# Minibinder design review: a VapC family toxin

The target is a type II toxin-antitoxin system VapC family toxin from Bacteroidota.

Target sequence: MYLLDTHTLLWYLEENAQLSPKVKKLIEHRICFVHIASFWEIAIKVSIGKLALTYTIDQMIAQLRKEAITILPISEKAIEVVKTLPLHHRDPFDRLLIAEAITQNYILLSIDIQIDPYPVQRIW

Starting binder sequence: SVEMENLQVAGRASADYTSYLLKDGKLTPDKRRRLEKIRRDFQNARTVEEFEVAKADLKEALR

All structures here are computed models of the complex, and all binding outcomes are predictions drawn from them, not measurements.

## 1. E3→Y/A10→Y/L58→E/K59→R

Where E3→Y/A10→Y/L58→E/K59→R is made, the binder's predicted affinity falls steeply. In the starting design, binder A10 on helix 1 rests against target I31 and F33, and K59 on helix 3 forms a salt bridge with target E67. Binder E3 and L58 are peripheral. Tyrosine may be too large for position 10, but the variant has no reliable binding geometry and the changes cannot be separated.

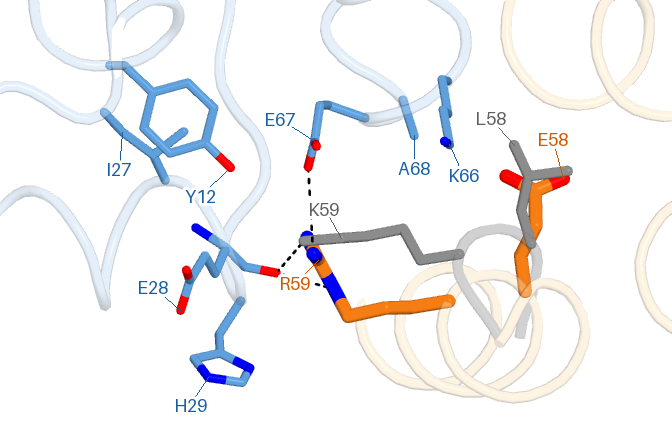
K59→R and L58→E near target E28, K66 and E67, with old side chains gray, new ones orange and target residues blue. Each close-up shows one of several predicted models, with close polar atoms joined by dashes; the text goes by what most predictions agree on, which may be fewer bonds.

## 2. L62→K

Under the L62→K variant, interaction with the target is predicted to be favoured. At the end of helix 3, leucine lies against target K66; lysine keeps that contact and adds a hydrogen bond to its backbone. The bond may help, although binder F51, K55 and K59 give up contacts with target A68, E67 and E28, respectively. This becomes the best design so far.

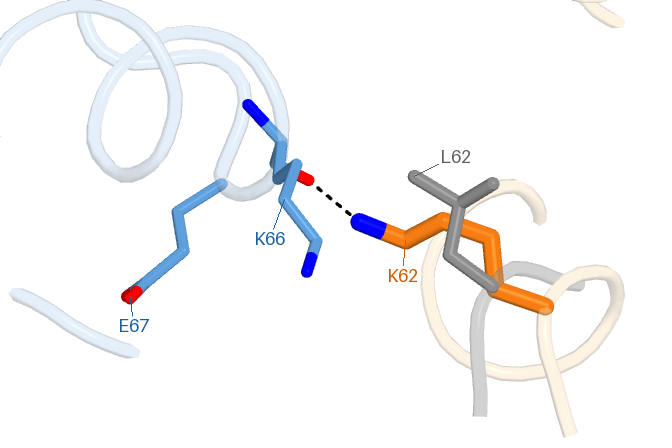
L62→K beside target K66 and E67.

## 3. V2→G/L7→I/F51→Q/L58→A

What V2→G/L7→I/F51→Q/L58→A does is sharply reduce predicted binding. Binder V2 had been touching target Q104, and F51 target I31, while L7 and L58 made little contact. Glycine removes a side chain and tends to loosen helices, and glutamine makes a hydrophobic contact polar. Either could explain why the variant cannot be placed reliably.

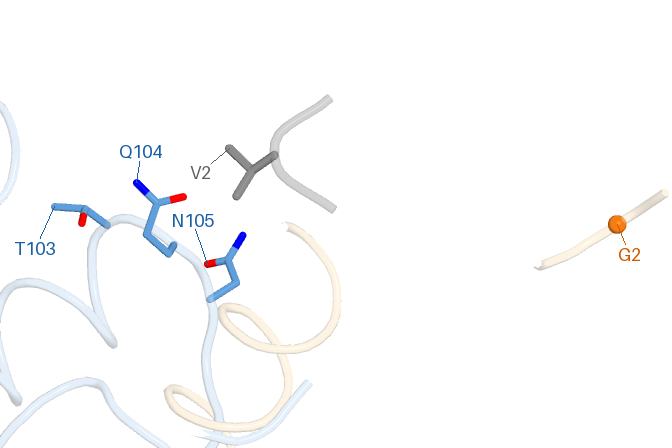
V2→G, overlaid on the earlier design's pose, near target T103, Q104 and N105.

## 4. E52→R

With E52→R, modelled affinity drops a long way. The glutamate on helix 3 forms a salt bridge with target R30 and a hydrogen bond to the backbone of target I31. Arginine bonds to the target's H29 backbone instead and brings its positive charge close to R30. Repulsion and the lost I31 bond are both plausible causes, and binder A10 also loses touch with I31.

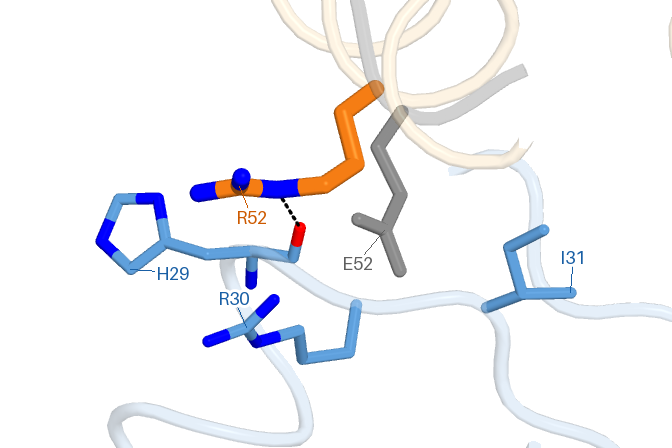
E52→R beside target H29, R30 and I31.

## 5. E3→Q/V9→P/A10→V/L58→N

Under E3→Q/V9→P/A10→V/L58→N, the interaction is expected to be strongly disfavoured, and no trustworthy complex emerges. Of the binder residues replaced, only A10 sits firmly on the target, at I31 and F33. Valine could crowd that site, while proline at position 9 could disrupt helix 1 by removing a backbone hydrogen bond donor.

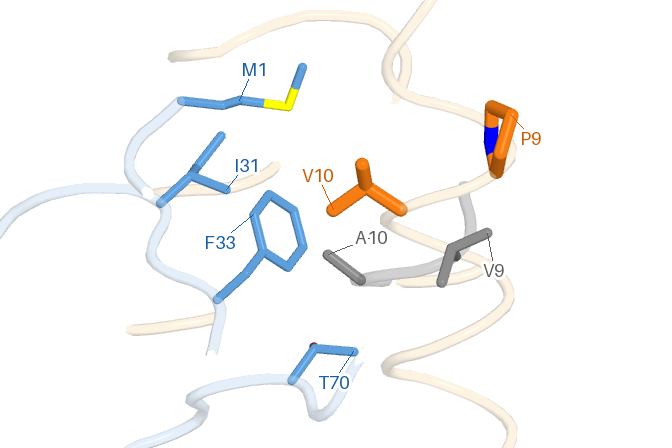
A10→V and V9→P near target I31, F33 and T70.

## 6. V2→I/E3→I/L7→V/E52→Q

What V2→I/E3→I/L7→V/E52→Q does, basically, is boost predicted binding. On helix 1, I2 stays against target Q104, I3 settles onto target M1, which glutamate only grazed, and V7 remains marginal. On helix 3, Q52 gives up the salt bridge to target R30 but still lies against it and bonds to the target's I31 backbone.

The salt bridge therefore looks dispensable, though no single change can be credited with the gain. All four carry forward, alongside K62, in the best design so far.

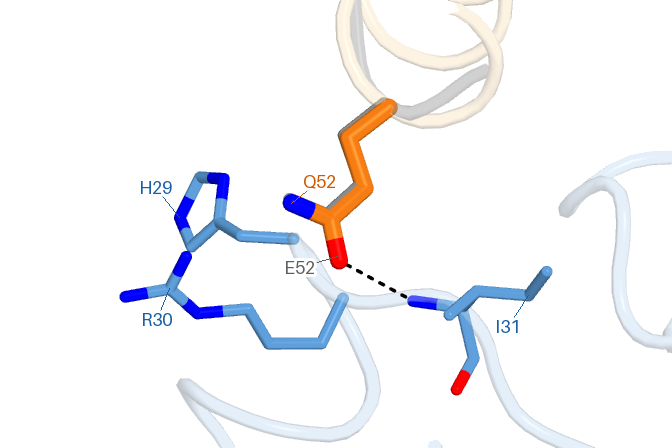
E52→Q beside target H29, R30 and I31.

## 7. I2→Y/A10→N/A13→S/K55→I

Where I2→Y/A10→N/A13→S/K55→I is made, computed affinity plunges and the binder's placement becomes uncertain. Binder K55 on helix 3 had been hydrogen bonding to the target backbone at I27, R30 and E67, which an isoleucine side chain cannot do. The helix 1 changes may also matter, particularly the larger, polar N10 at the site facing hydrophobic target I31 and F33.

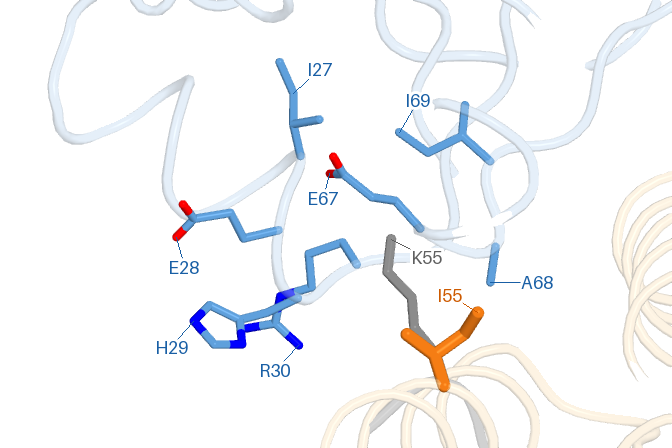
K55→I, overlaid on the earlier design's pose, among target I27, R30, E67 and A68.

## 8. F51→L

Under the F51→L variant, binding is predicted to be heavily disfavoured. This helix 3 position still touches target I31, but binder A10 and V48 both lose that residue, and I3 loses target M1. New contacts from binder N6, V7 and A13 to target Q104, M1 and T70 apparently do not compensate. The larger aromatic ring may help seat both helices around I31.

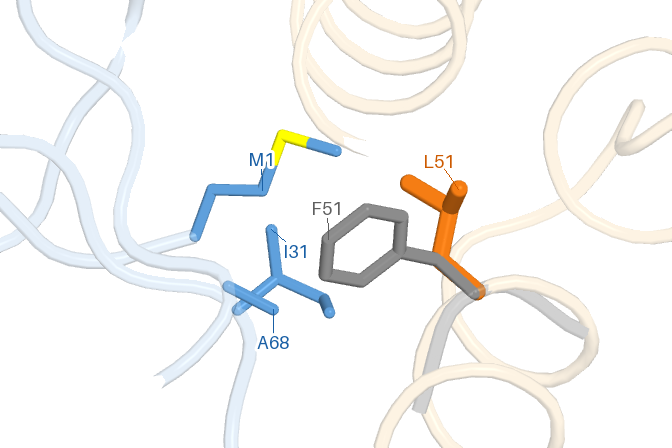
F51→L near target M1, I31 and A68.

## 9. I3→E

In effect, I3→E leaves predicted binding as it was. Glutamate lies against target M1 as isoleucine does, presumably through the carbon portion of its side chain. This site early in helix 1 seems not to need a hydrophobic residue, which argues against I3 alone explaining the gain in variant 6. The best design so far keeps I3.

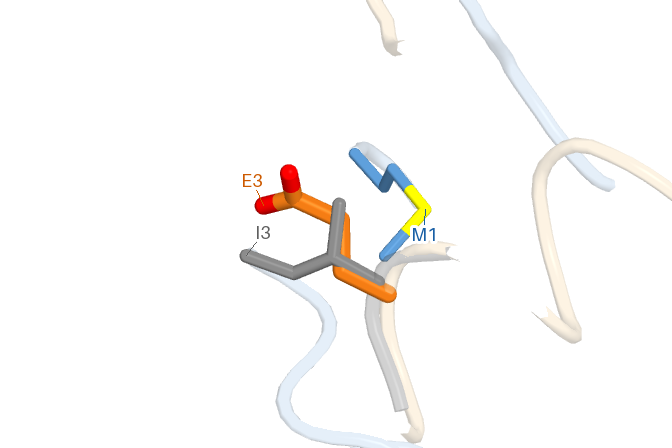
I3→E beside target M1.

## 10. K55→F

With K55→F, the binder's predicted affinity falls sharply, leaving no dependable model of the complex. Lysine's flexible chain passes target A68 and delivers an amino group to the backbone carbonyls of target I27, R30 and E67. A phenyl ring cannot donate those hydrogen bonds, and its bulk may be an additional problem.

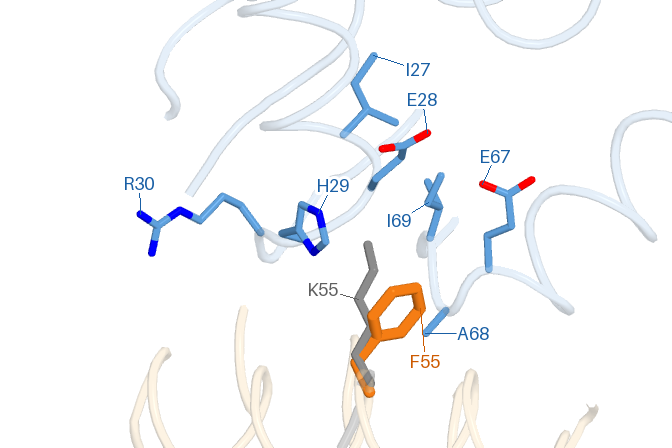
K55→F, overlaid on the earlier design's pose, among target I27, R30, E67 and A68.

## 11. K55→A

Under K55→A, interaction with the target is likewise expected to be strongly disfavoured, again without a credible bound arrangement. Alanine is too small to crowd the site and suits a helix well. Bulk alone thus cannot explain the results at binder position 55; the likely common cause is loss of lysine's bonds to the target backbone.

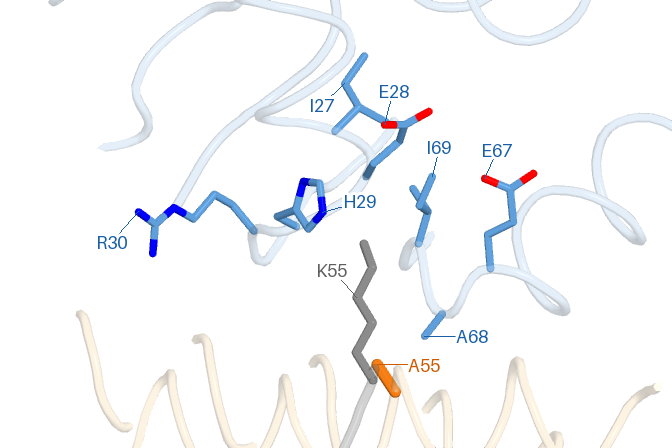
K55→A among target I27, R30, E67 and A68.

## 12. Y17→H

What Y17→H does is leave modelled binding about the same. From helix 1, either ring rests against target R65 and K66, although binder K62 no longer leans on K66 in the variant. A smaller ring appears sufficient to cover these long side chains. With no clear gain, the best design so far retains Y17.

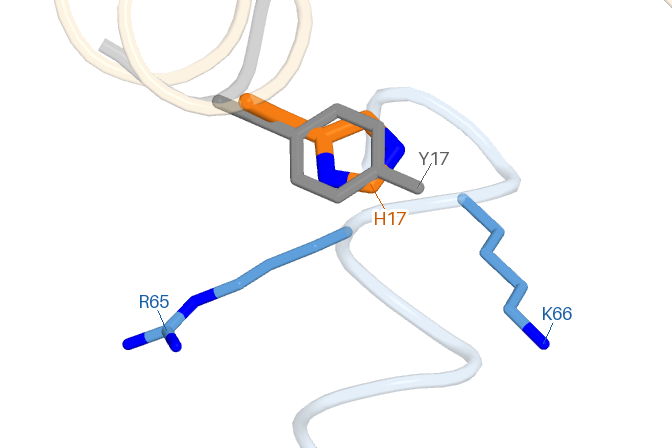
Y17→H beside target R65 and K66.

## 13. N6→I/Q52→L/K55→Q/K59→M

Where N6→I/Q52→L/K55→Q/K59→M is made, predicted affinity drops severely and the binding geometry is unresolved. Binder N6 on helix 1 had been hydrogen bonding to target Q104 and Y106, and Q52 to the target's I31 backbone. Nonpolar side chains cannot replace those bonds. Binder K59 was making little contact, but losing the sensitive K55 might account for the drop by itself.

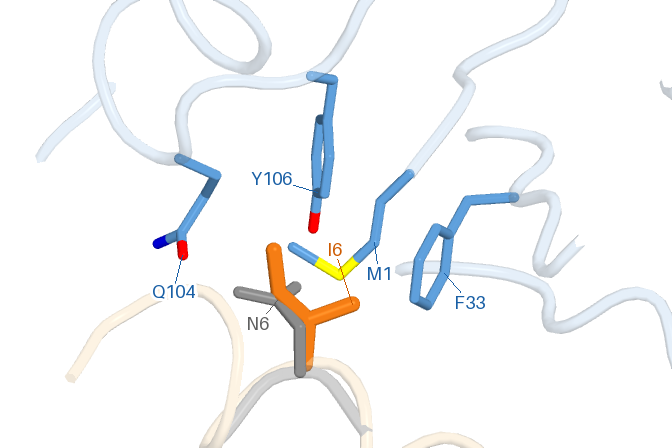
N6→I, overlaid on the earlier design's pose, near target M1, F33, Q104 and Y106.

## 14. I3→F/V48→T/Q52→M/K59→L

Under I3→F/V48→T/Q52→M/K59→L, the computed interaction is much less favourable. Binder F3 and T48 keep the contacts with target M1 and I31, respectively, and L59 stays peripheral. Binder M52 lies along target H29 and R30 without bonding to the I31 backbone.

Elsewhere, binder N6 loses its hydrogen bonds to target Q104 and Y106, and A10 parts from target I31, while binder V7 and A13 gain contact. The added packing seems a poor trade for those losses, though no one change is isolated.

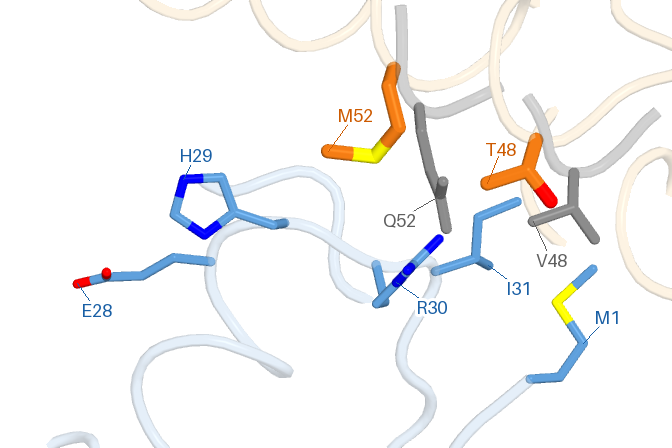
Q52→M and V48→T near target H29, R30 and I31.

## 15. A10→V

What A10→V does on its own is greatly reduce predicted binding. Alanine's methyl group fits against target I31 and F33, whereas the valine variant has no convincing docked position. Helix 1 probably passes too close to the target here to allow anything larger, consistent with the earlier combinations containing tyrosine, valine or asparagine at this site.

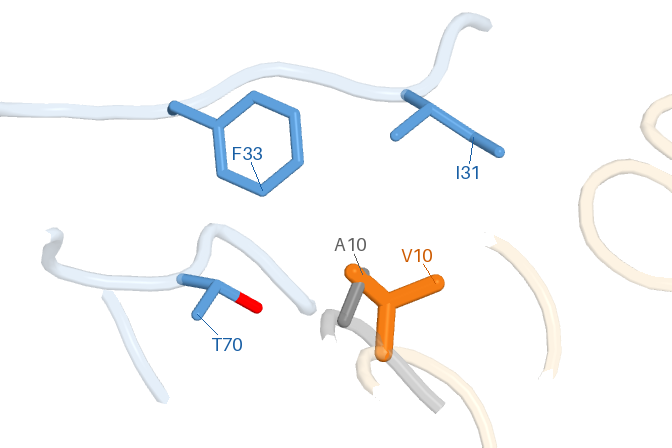
A10→V beside target I31, F33 and T70.

## 16. S14→A

Where S14→A is made, the binder's expected affinity declines. Both side chains, on helix 1, only brush target A68. Binder K62 stops resting on target K66, but that also happens with Y17→H at no clear cost, so the contacts do not explain this result.

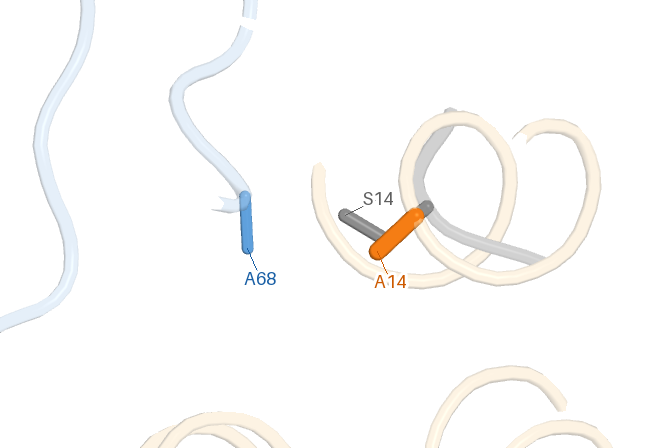
S14→A near target A68.

## 17. A13→L

Under the A13→L variant, binding is predicted to be strongly disfavoured. This helix 1 residue makes only glancing contact with target T70 before and after. There may be too little room for leucine, but the contacts show no cause for so large a loss.

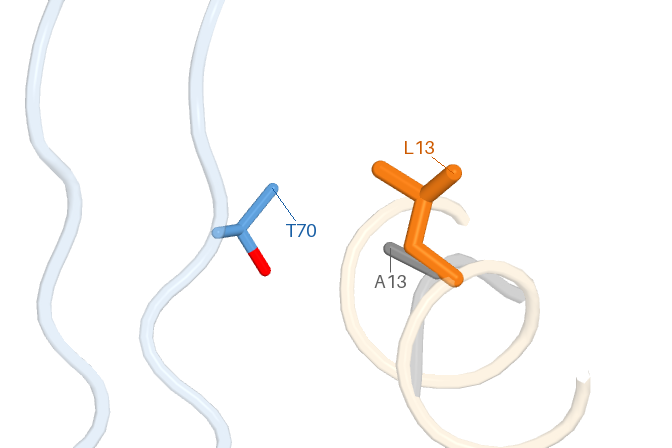
A13→L near target T70.

## 18. I2→V/I3→Y/Y17→R/K62→P

The effect of I2→V/I3→Y/Y17→R/K62→P is to cut predicted binding drastically, with no reliable complex to inspect. Arginine puts a positive charge where binder Y17 met target R65 and K66, and proline may distort the end of helix 3, which also met K66. Either is a plausible cause, though the changes facing target Q104 and M1 cannot be excluded.

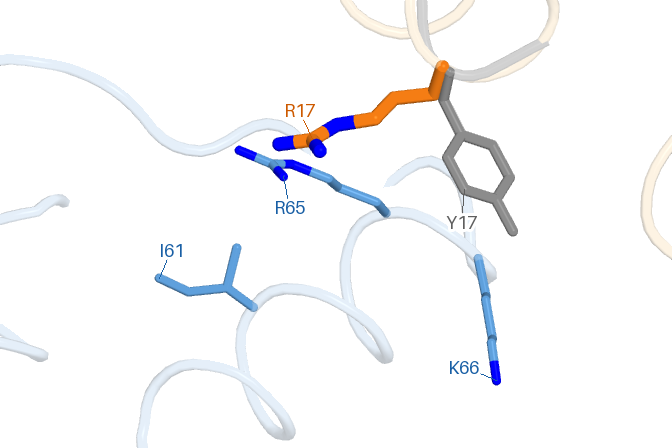
Y17→R, overlaid on the earlier design's pose, near target I61, R65 and K66.

## 19. K62→L

Where K62→L is made, predicted affinity climbs, and the change is kept. Leucine gives up the hydrogen bond to the target's K66 backbone but stays against that residue. Meanwhile binder F51, K55 and K59 gain contact with target A68, H29 and E67, respectively, suggesting a closer fit along helix 3.

This reverses variant 2, which was itself a gain. The changes from variant 6 have arrived in between, so the preference at position 62 may depend on the rest of the binder.

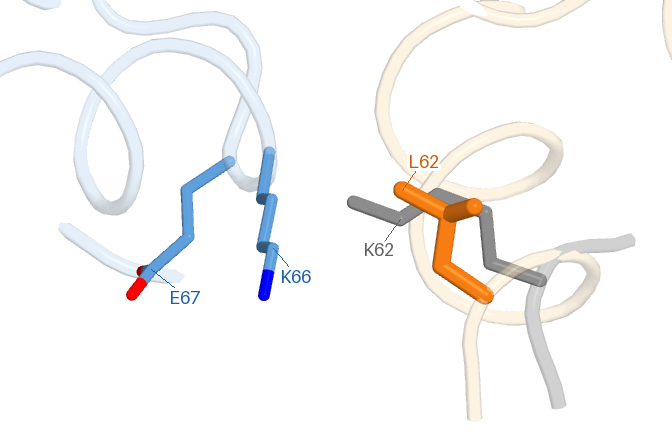
K62→L beside target K66 and E67.

## The resulting design and what the target wants

Variant 19 is the best design overall: SIIMENVQVAGRASADYTSYLLKDGKLTPDKRRRLEKIRRDFQNARTVEEFQVAKADLKEALR

It differs from the start by V2→I/E3→I/L7→V/E52→Q, is predicted to bind far better, and has a confidently modelled interface.

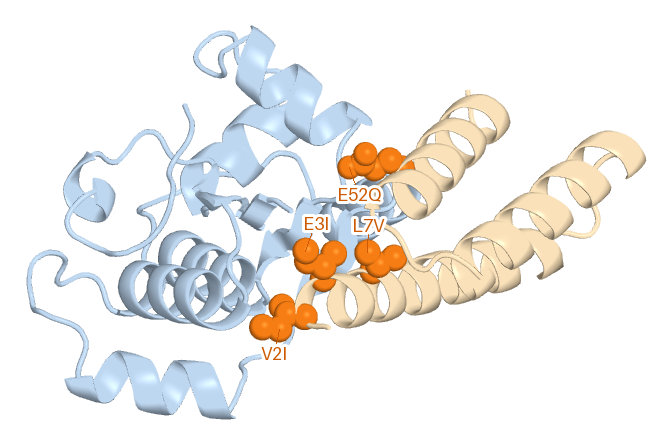
The whole final complex, with the target pale blue, the binder pale orange and side chains that differ from the start as orange spheres.

The predictions favour a binder that fits closely around target I31 and hydrogen bonds to the nearby backbone. The clearest preferences are a small alanine at binder position 10 against target I31 and F33, phenylalanine at 51 against target I31 and A68, and lysine at 55 reaching the backbone of target I27, R30 and E67. Position 52 suits glutamine or glutamate, both of which bond to the target's I31 backbone. Binder N6, bonded to target Q104 and Y106, also looks worth keeping, although that evidence comes only from combined changes.

The edges allow more choice. Binder position 3 accepts isoleucine or glutamate, position 17 accepts tyrosine or histidine, and position 62 favours leucine or lysine according to context.

The predictions argue against enlarging binder A10 or A13, replacing K55, reducing F51 to leucine, removing the S14 hydroxyl, or placing a positive charge at position 52 beside target R30.